Interviewer: The target is a family 18 glycosyl hydrolase from unclassified Candidatus Frackibacter, possibly a single domain of it.

Target sequence: MGYDYHWCGGSPGPIAPIYWLEDVIKYSLLEIPKEKLILGLPTYGYDWELESNNFAQALSYSEIMKLLSKYDVDYYWDEEAATSYFKYQSVEEEHIVWFENLKSIKKKLDLIRKYELGGVVFWRLGLEDERIWTEIEKGL

Starting minibinder: MERFAIFKRDADGKLVALNLPDDVSLDEVVARAKKHGFQFLGEVDEPPNGSYDDVIEEIKAKQQ

Co-folded model of the target and the binder:
């Protein structure tokens, strides 16, 4: 599907970088007509401990916003992957969080139009952000 | 826990599948989707896996 390029048990990095999503689409189009292809997009993030070998913790968007507020940090944008990330220091060690947000989802929905795909599946979507529905409408 | 709400835009047939968190009301999602031109088709128990036709057939089977 279109998730977990950097999965919870692997090295830190963008969960569904846009260049990987595009490769998945191109490969899938060899077997599936474009109008029948449904692209999967994550709406979550992973929180990696940088010094331990523990699995990353999956975080919802709301949990990620709470972390940004709790540690009073800003996030960064990785232009190549079209994915957001930030670091924070807990009492135990440094963490890196890679996550999807409105900006990353908007960019990745452009692939639906570019390849004229049949639809999208989101794992997992909160209702409280009306703007995501506007972007879904625009991106399809 | 794997609950996907399936929506279709009547104008062009595009599908949207949403894995809904436990704290999100299906009725509210349906209402919001309708405002954006998407009609609710039903729910499926597993992630839609890349094929439009498989999703439509699963929904039809559940309506029987």
């Amino acid at each position: 599907m279109g998730y977990d390029y950097h999965w919870c048990g692997g090295s830190p990095g963008p969960i569904a970088p846009i260049y990987w999503l595009e490769d998945v689409i191109k490969y899938s189009l060899l077997e599936i007509p474009k109008e029948k292809l449904i692209l999967g997009l994550p709406t979550y993030g992973y929180d990696w401990e940088l010094e331990s070998n523990n699995f990353a913790q999956a975080l919802s968007y709301s949990e990620i916003m709470k972390l940004l507020s709790k540690y009073d940090v800003d996030y960064y944008w990785d232009e190549e992957a079209a994915t957001s990330y930030f670091k924070y220091q807990s009492v135990e060690e440094e963490h890196i969080v890679w996550f999807e947000n409105l900006k990353s989802i908007k960019k990745k929905l452009d692939l639906i139009r570019k390849y004229e795909l049949g639809g999208v599946v989101f794992w997992r979507l909160g209702l409280e952000d009306e703007r995501i529905w506007t972007e879904i409408e625009k991106g399809l | 826990m794997e609950r996907f709400a399936i929506f279709k835009r009547d104008a062009d047939g595009k599908l949207v599948a949403l894995n809904l968190p436990d704290d999100v009301s299906l009725d509210e999602v349906v209402a919001r989707a309708k405002k954006h031109g998407f009609q609710f088709l039903g729910e499926v128990d597993e992630p839609p896996n890349g094929s439009y036709d498989d999703v439509i057939e699963e929904i039809k089977a559940k309506q029987q």

Designer: All structures and binding changes here are computed, and none is confirmed by measurement.

Interviewer: Does changing the binder's Leu15 to Val, Asn19 to Val and Tyr52 to Phe disrupt association?

Designer: Yes, association is predicted to suffer, so the start remains the baseline. Leu15 and Asn19, on the binder's second strand, originally form backbone hydrogen bonds along the target's Gly118 to Leu125 stretch, while helical Tyr52 rests against target Lys36. The variant has no reliable placement, so the cause is unclear.

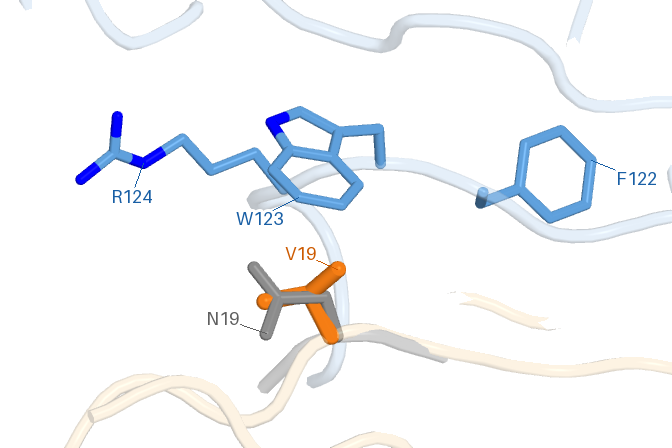
Asn19 to Val near target Phe122, Trp123 and Arg124, with old side chains gray, new ones orange and target residues blue. Throughout, dashed lines are the polar contacts of just the one model drawn; the text goes by what most predictions agree on, which may be fewer bonds.

Interviewer: How do Asp12 to Gly, Val24 to Leu, Arg32 to Ala and Phe38 to Tyr change affinity?

Designer: They lower predicted affinity and are dropped. On the binder's first helix, Ala32 gives up arginine's salt bridge to target Glu130 and hydrogen bond to Leu127. On the third strand, Tyr38 gains a hydrogen bond to the backbone of target Ile136 but stops packing against Glu137 and Leu140. Either loss could matter.

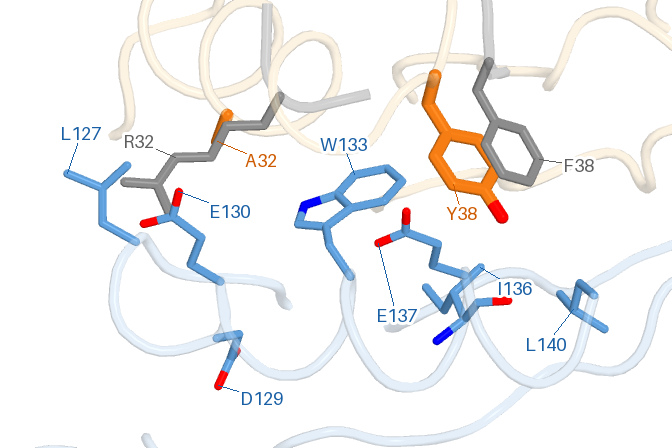
Phe38 to Tyr and Arg32 to Ala, with target Leu127, Glu130, Trp133 and Ile136.

Interviewer: If the binder carries Glu2 to Leu, Leu20 to Asn and Pro21 to Phe, does binding get stronger?

Designer: No, predicted binding stays about the same, and the baseline stands. Among these loop residues, Asn20 gains contact with target Arg124, but Leu2 leaves Trp123 and Phe21 loses proline's packing against Arg124 and Leu125. Gains and losses may cancel.

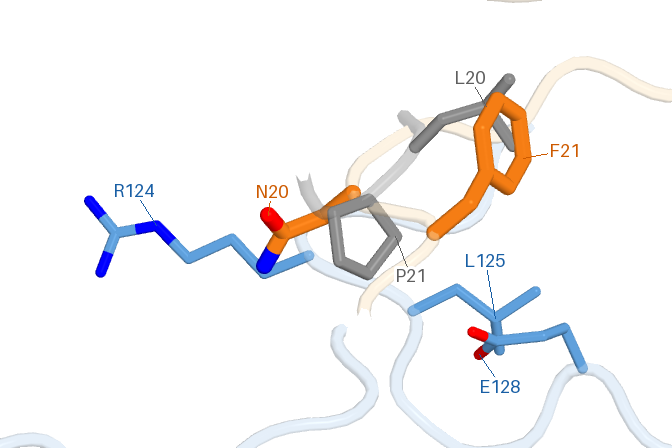
Leu20 to Asn and Pro21 to Phe, with target Arg124, Leu125 and Glu128.

Interviewer: Could Leu18 to Gly and Pro21 to Glu give a tighter hold?

Designer: Yes, a tighter hold is predicted, and this becomes the baseline. Gly18 sheds leucine's packing against target Phe122, Leu125 and Trp133, but binder Val16 now reaches Phe122 and Trp133. Glu21 makes a backbone hydrogen bond with target Leu125, which proline, lacking an amide hydrogen, cannot donate. The strand may settle more comfortably, though neither change is tested alone.

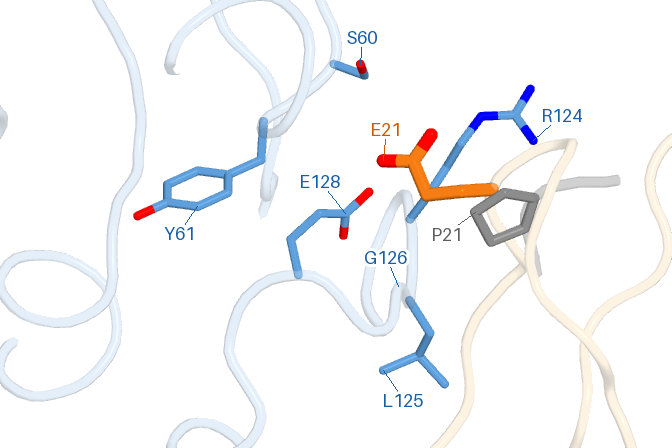
Pro21 to Glu, with target Arg124, Leu125 and Gly126.

Interviewer: Do Lys14 to Arg, Glu21 to Gln, Glu28 to Pro and Val29 to Leu disrupt association?

Designer: Yes, predicted association weakens, and they are discarded. Arg14 adds a hydrogen bond to target Leu140, and Leu29 packs against Trp133. However, Gln21 loses the backbone bond to target Leu125, and binder Glu2 loses its salt bridge to target Arg124. Pro28 makes no lasting contact but may strain its helix.

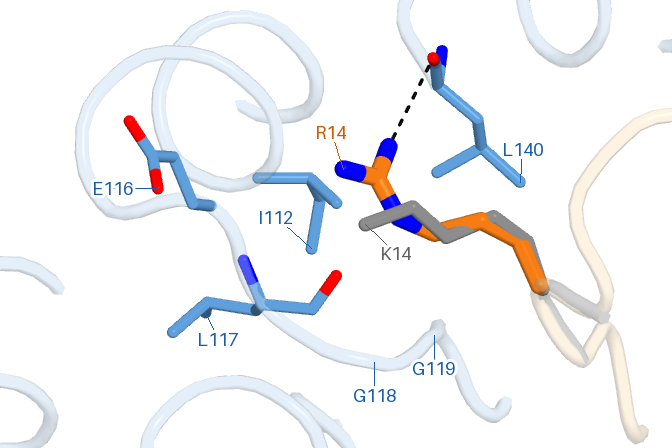
Lys14 to Arg, with target Leu117, Gly118 and Leu140.

Interviewer: What do Arg32 to Glu, Gly50 to Asn, Ser51 to Asn and Tyr52 to Val do to affinity?

Designer: They raise predicted affinity, and all carry forward. Loop position 50 goes from a glancing touch to packing against target Leu37 and bonding with Ile38's backbone. Val52 keeps its backbone bond to target Lys36 and adds packing against Ile38 and Gly118, while Asn51 stays peripheral. This snugger patch may outweigh Glu32 replacing a salt bridge with a like charge beside target Glu130.

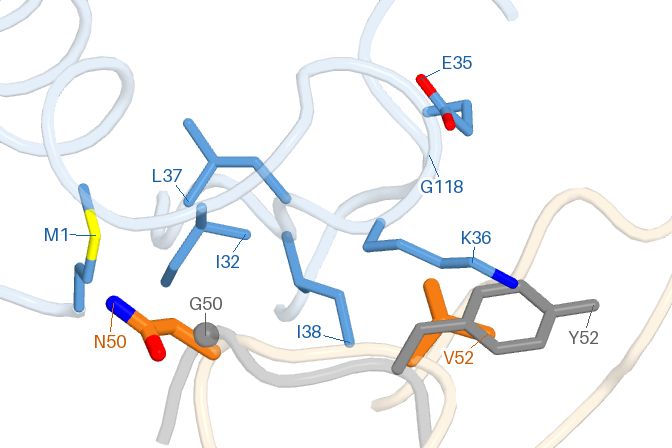
Tyr52 to Val and Gly50 to Asn, with target Lys36, Leu37, Ile38 and Gly118.

Interviewer: With Phe4 to Met, Glu21 to Ser, Pro48 to Ala and Asn51 to Ser, would binding strengthen?

Designer: No, it is predicted to weaken sharply, so the baseline stays. On the first strand, Met4 loses phenylalanine's contact with target Trp123. Ala48 lets go of target Val121, and binder Asn50 and Asp53 lose packing against target Leu37 and Lys36. Ser21 hydrogen-bonds to target Leu125 and Glu128, apparently too little compensation.

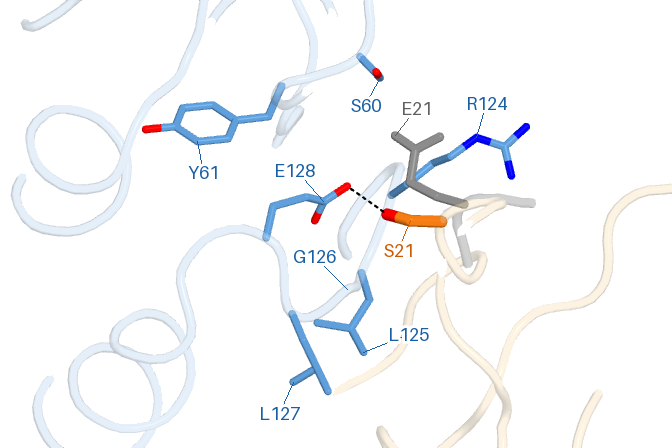
Glu21 to Ser, with target Arg124, Leu125 and Glu128.

Interviewer: Could Gly18 to Tyr, His36 to Ile, Asn50 to Phe and Val52 to Glu tighten the hold?

Designer: No, the predicted hold is far looser, and they are set aside. No dependable bound arrangement emerges, so explanations are tentative. Tyr18 may crowd the paired strands, helical Ile36 cannot reproduce histidine's hydrogen bond to target Glu137, and Glu52 brings charge where valine meets target Ile38.

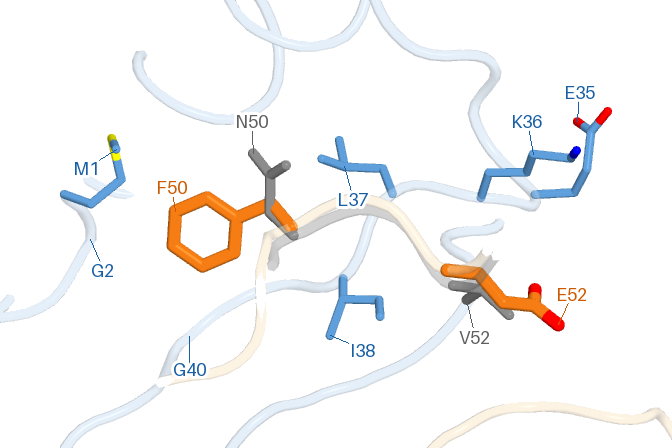
Asn50 to Phe and Val52 to Glu, with target Lys36, Leu37 and Ile38.

Interviewer: Do Asp12 to Phe, Ala17 to Arg, Asn19 to Ser and Glu21 to Asp disrupt association?

Designer: Yes, severely in the prediction, so none is kept. In the baseline, Ala17 lies against target Val121 and pairs with the backbones of Val120 and Phe122. A long, charged arginine may fit poorly there, but the variant cannot be placed with confidence, and no single change can be blamed.

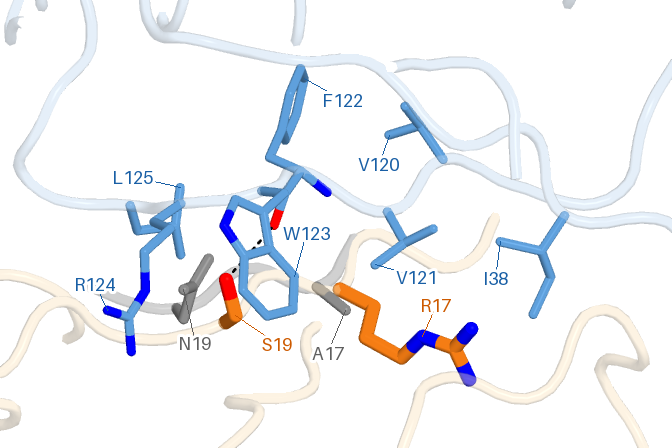
Asn19 to Ser and Ala17 to Arg, with target Val120 through Leu125.

Interviewer: How is affinity affected by Lys14 to His and Asn19 to Gln?

Designer: It is predicted to fall, leaving the baseline in place. His14 preserves lysine's contacts. The longer Gln19 keeps its backbone bonds but loses packing against target Trp123, and binder Glu2 disengages from target Trp123 and Arg124. The extra length may unsettle this corner.

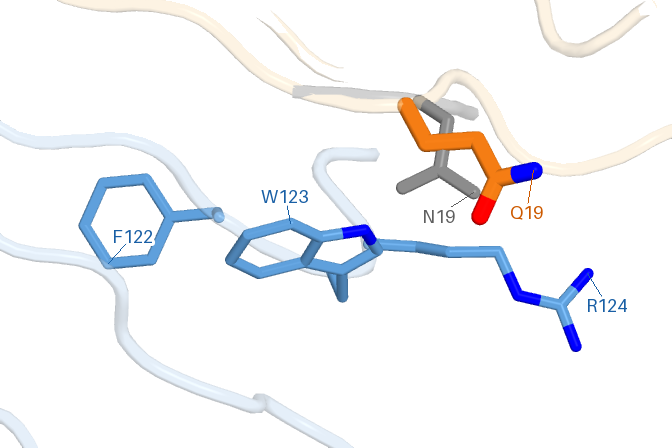
Asn19 to Gln, with target Phe122, Trp123 and Arg124.

Interviewer: If the binder has Val16 to Ser, Glu21 to Asn and Asn50 to Leu, does it bind more strongly?

Designer: No, predicted binding is much weaker, and the changes are dropped. Val16 normally sits among target Val120, Phe122, Trp133 and Ile136, a greasy pocket that small, polar serine should fill poorly. That remains an inference, since the model finds no trustworthy complex.

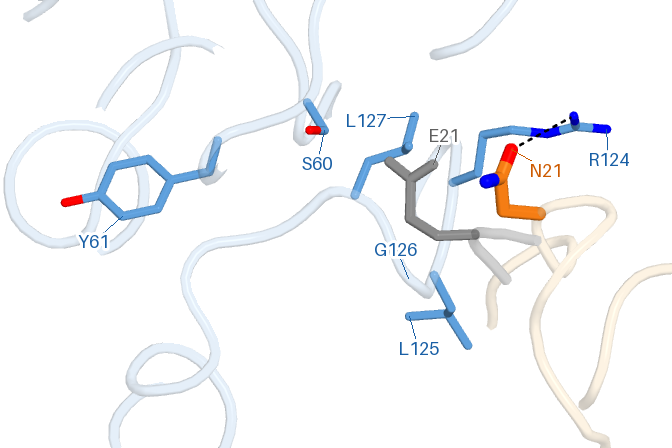
Glu21 to Asn, with target Arg124, Leu125 and Gly126.

Interviewer: Could Asp10 to Ser, Phe38 to Met and Pro47 to Ile give a firmer hold?

Designer: Yes, the modelled hold is firmer, making this the baseline. Ile47 packs against target Val121, a good hydrophobic match, whereas proline only grazes Trp123. Met38 keeps target Trp133 but releases Ile136 and Leu140, whose backbones now hydrogen-bond to binder Arg9 and Lys14 respectively. Ser10 makes no lasting contact. Together the gains seem to outweigh binder Glu2 and Phe4 leaving target Trp123.

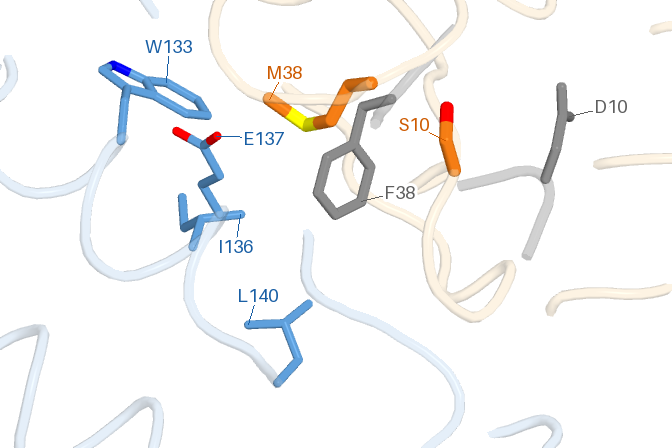
Phe38 to Met and Asp10 to Ser, with target Trp133, Ile136, Glu137 and Leu140.

Interviewer: Do Val16 to Ile and Gly18 to Ala disrupt association?

Designer: Yes, association is predicted to decline, so both are left behind. Ala18 gains packing against target Leu125, but Ile16 loses Val120. Binder Leu15 also leaves target Ile38, and Lys14 loses its bond to target Leu140. Even this little added bulk may shift the strand.

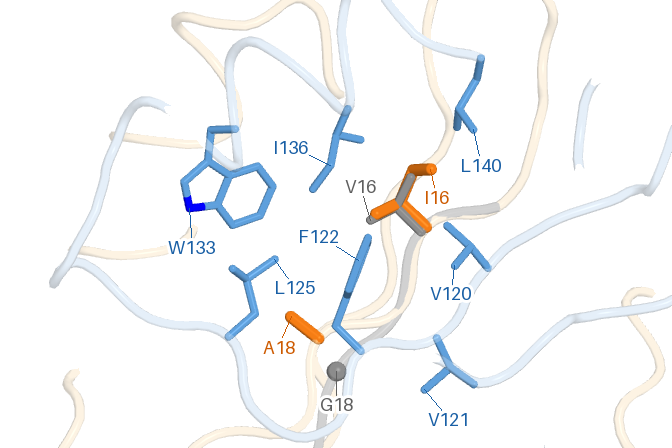
Val16 to Ile and Gly18 to Ala, with target Val120, Leu125 and Ile136.

Interviewer: How do Ala17 to Leu, Val24 to Ser and Asn51 to His change affinity?

Designer: They reduce computed affinity, and the baseline holds. Leu17 keeps its backbone pairing and reaches target Ile38, but binder Leu15 loses that same partner, suggesting competition for space. His51 adds packing against target Ile32 and Lys36, while Ser24 stays marginal. Binder Lys14 again loses its bond to target Leu140.

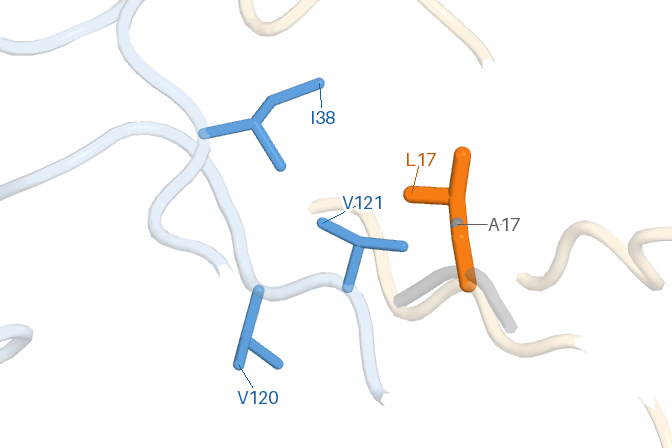
Ala17 to Leu, with target Ile38, Val120 and Val121.

Interviewer: Would Asn19 to Leu and His36 to Asn strengthen binding?

Designer: No, binding is expected to weaken, so neither stays. Both retain their packing, but position 19 loses its hydrogen bond to target Trp123, and position 36 its bond to target Glu137. Leucine has no polar side chain, and asparagine may be too short to replace histidine.

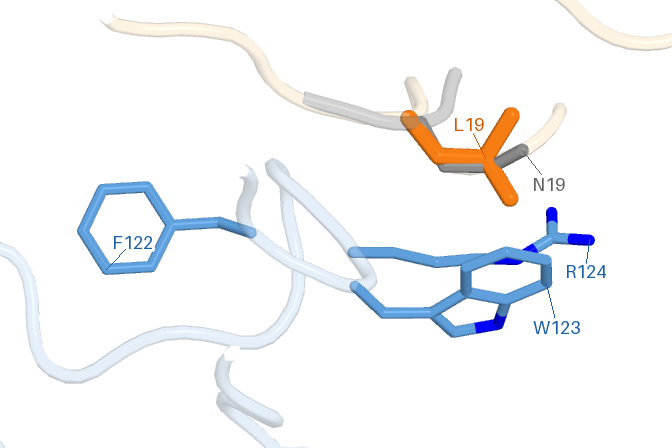
Asn19 to Leu, with target Phe122, Trp123 and Arg124.

Interviewer: Could Val16 to Phe, Asn19 to Trp and Val29 to Ile tighten the hold?

Designer: No, a looser hold is predicted, and they are not adopted. Phe16 trades target Val120 for Phe122, Leu125 and Trp133, and Ile29 broadens its packing. Yet Trp19 lacks the hydrogen bond to target Trp123, and binder Asp23 loses its salt bridge to target Arg124. Extra hydrophobic contact apparently cannot compensate.

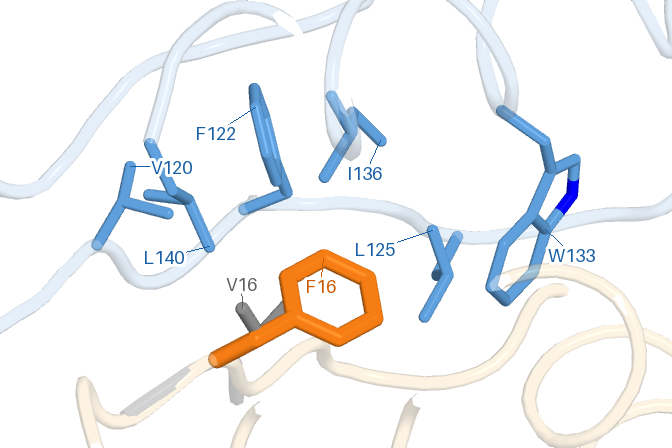
Val16 to Phe, with target Val120, Phe122, Leu125, Trp133 and Ile136.

Interviewer: Which design comes out best overall?

Designer: The baseline from round twelve, with a confidently modelled interface and far better predicted binding than the start. It combines the changes from rounds four, six and twelve.

Final sequence: MERFAIFKRSADGKLVAGNLEDDVSLDEVVAEAKKHGMQFLGEVDEIPNNNVDDVIEEIKAKQQ

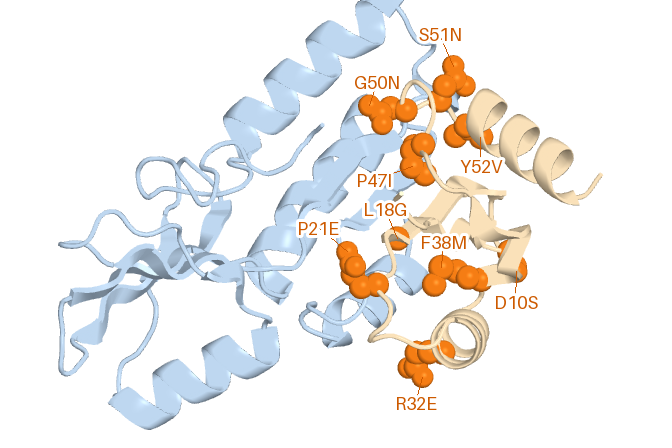
The final complex, with the target pale blue, the binder pale orange and side chains that differ from the start as orange spheres.

Interviewer: What does this target want from a binder?

Designer: The predictions favor backbone pairing from binder Leu15, Ala17 and Asn19 along target Gly118 to Leu125. That strand does best with compact hydrophobic Val16, small Ala17, Gly18 and polar Asn19.

Around it, they favor hydrophobic side chains at binder positions 4 and 47 against target Val121, and at 38 against Trp133. Binder Asn50 and Val52 pair with the backbones of target Ile38 and Lys36. Binder Arg9 and Lys14 donate hydrogen bonds to the target's backbone, His36 bonds to target Glu137, and acidic Asp23 and Asp53 meet target Arg124 and Lys36.

They argue against enlarging binder positions 16 to 18, making 16 polar, or replacing Asn19 or His36. Because changes always come in groups, each preference is an inference, but added packing repeatedly fails to improve predicted binding when established contacts are lost.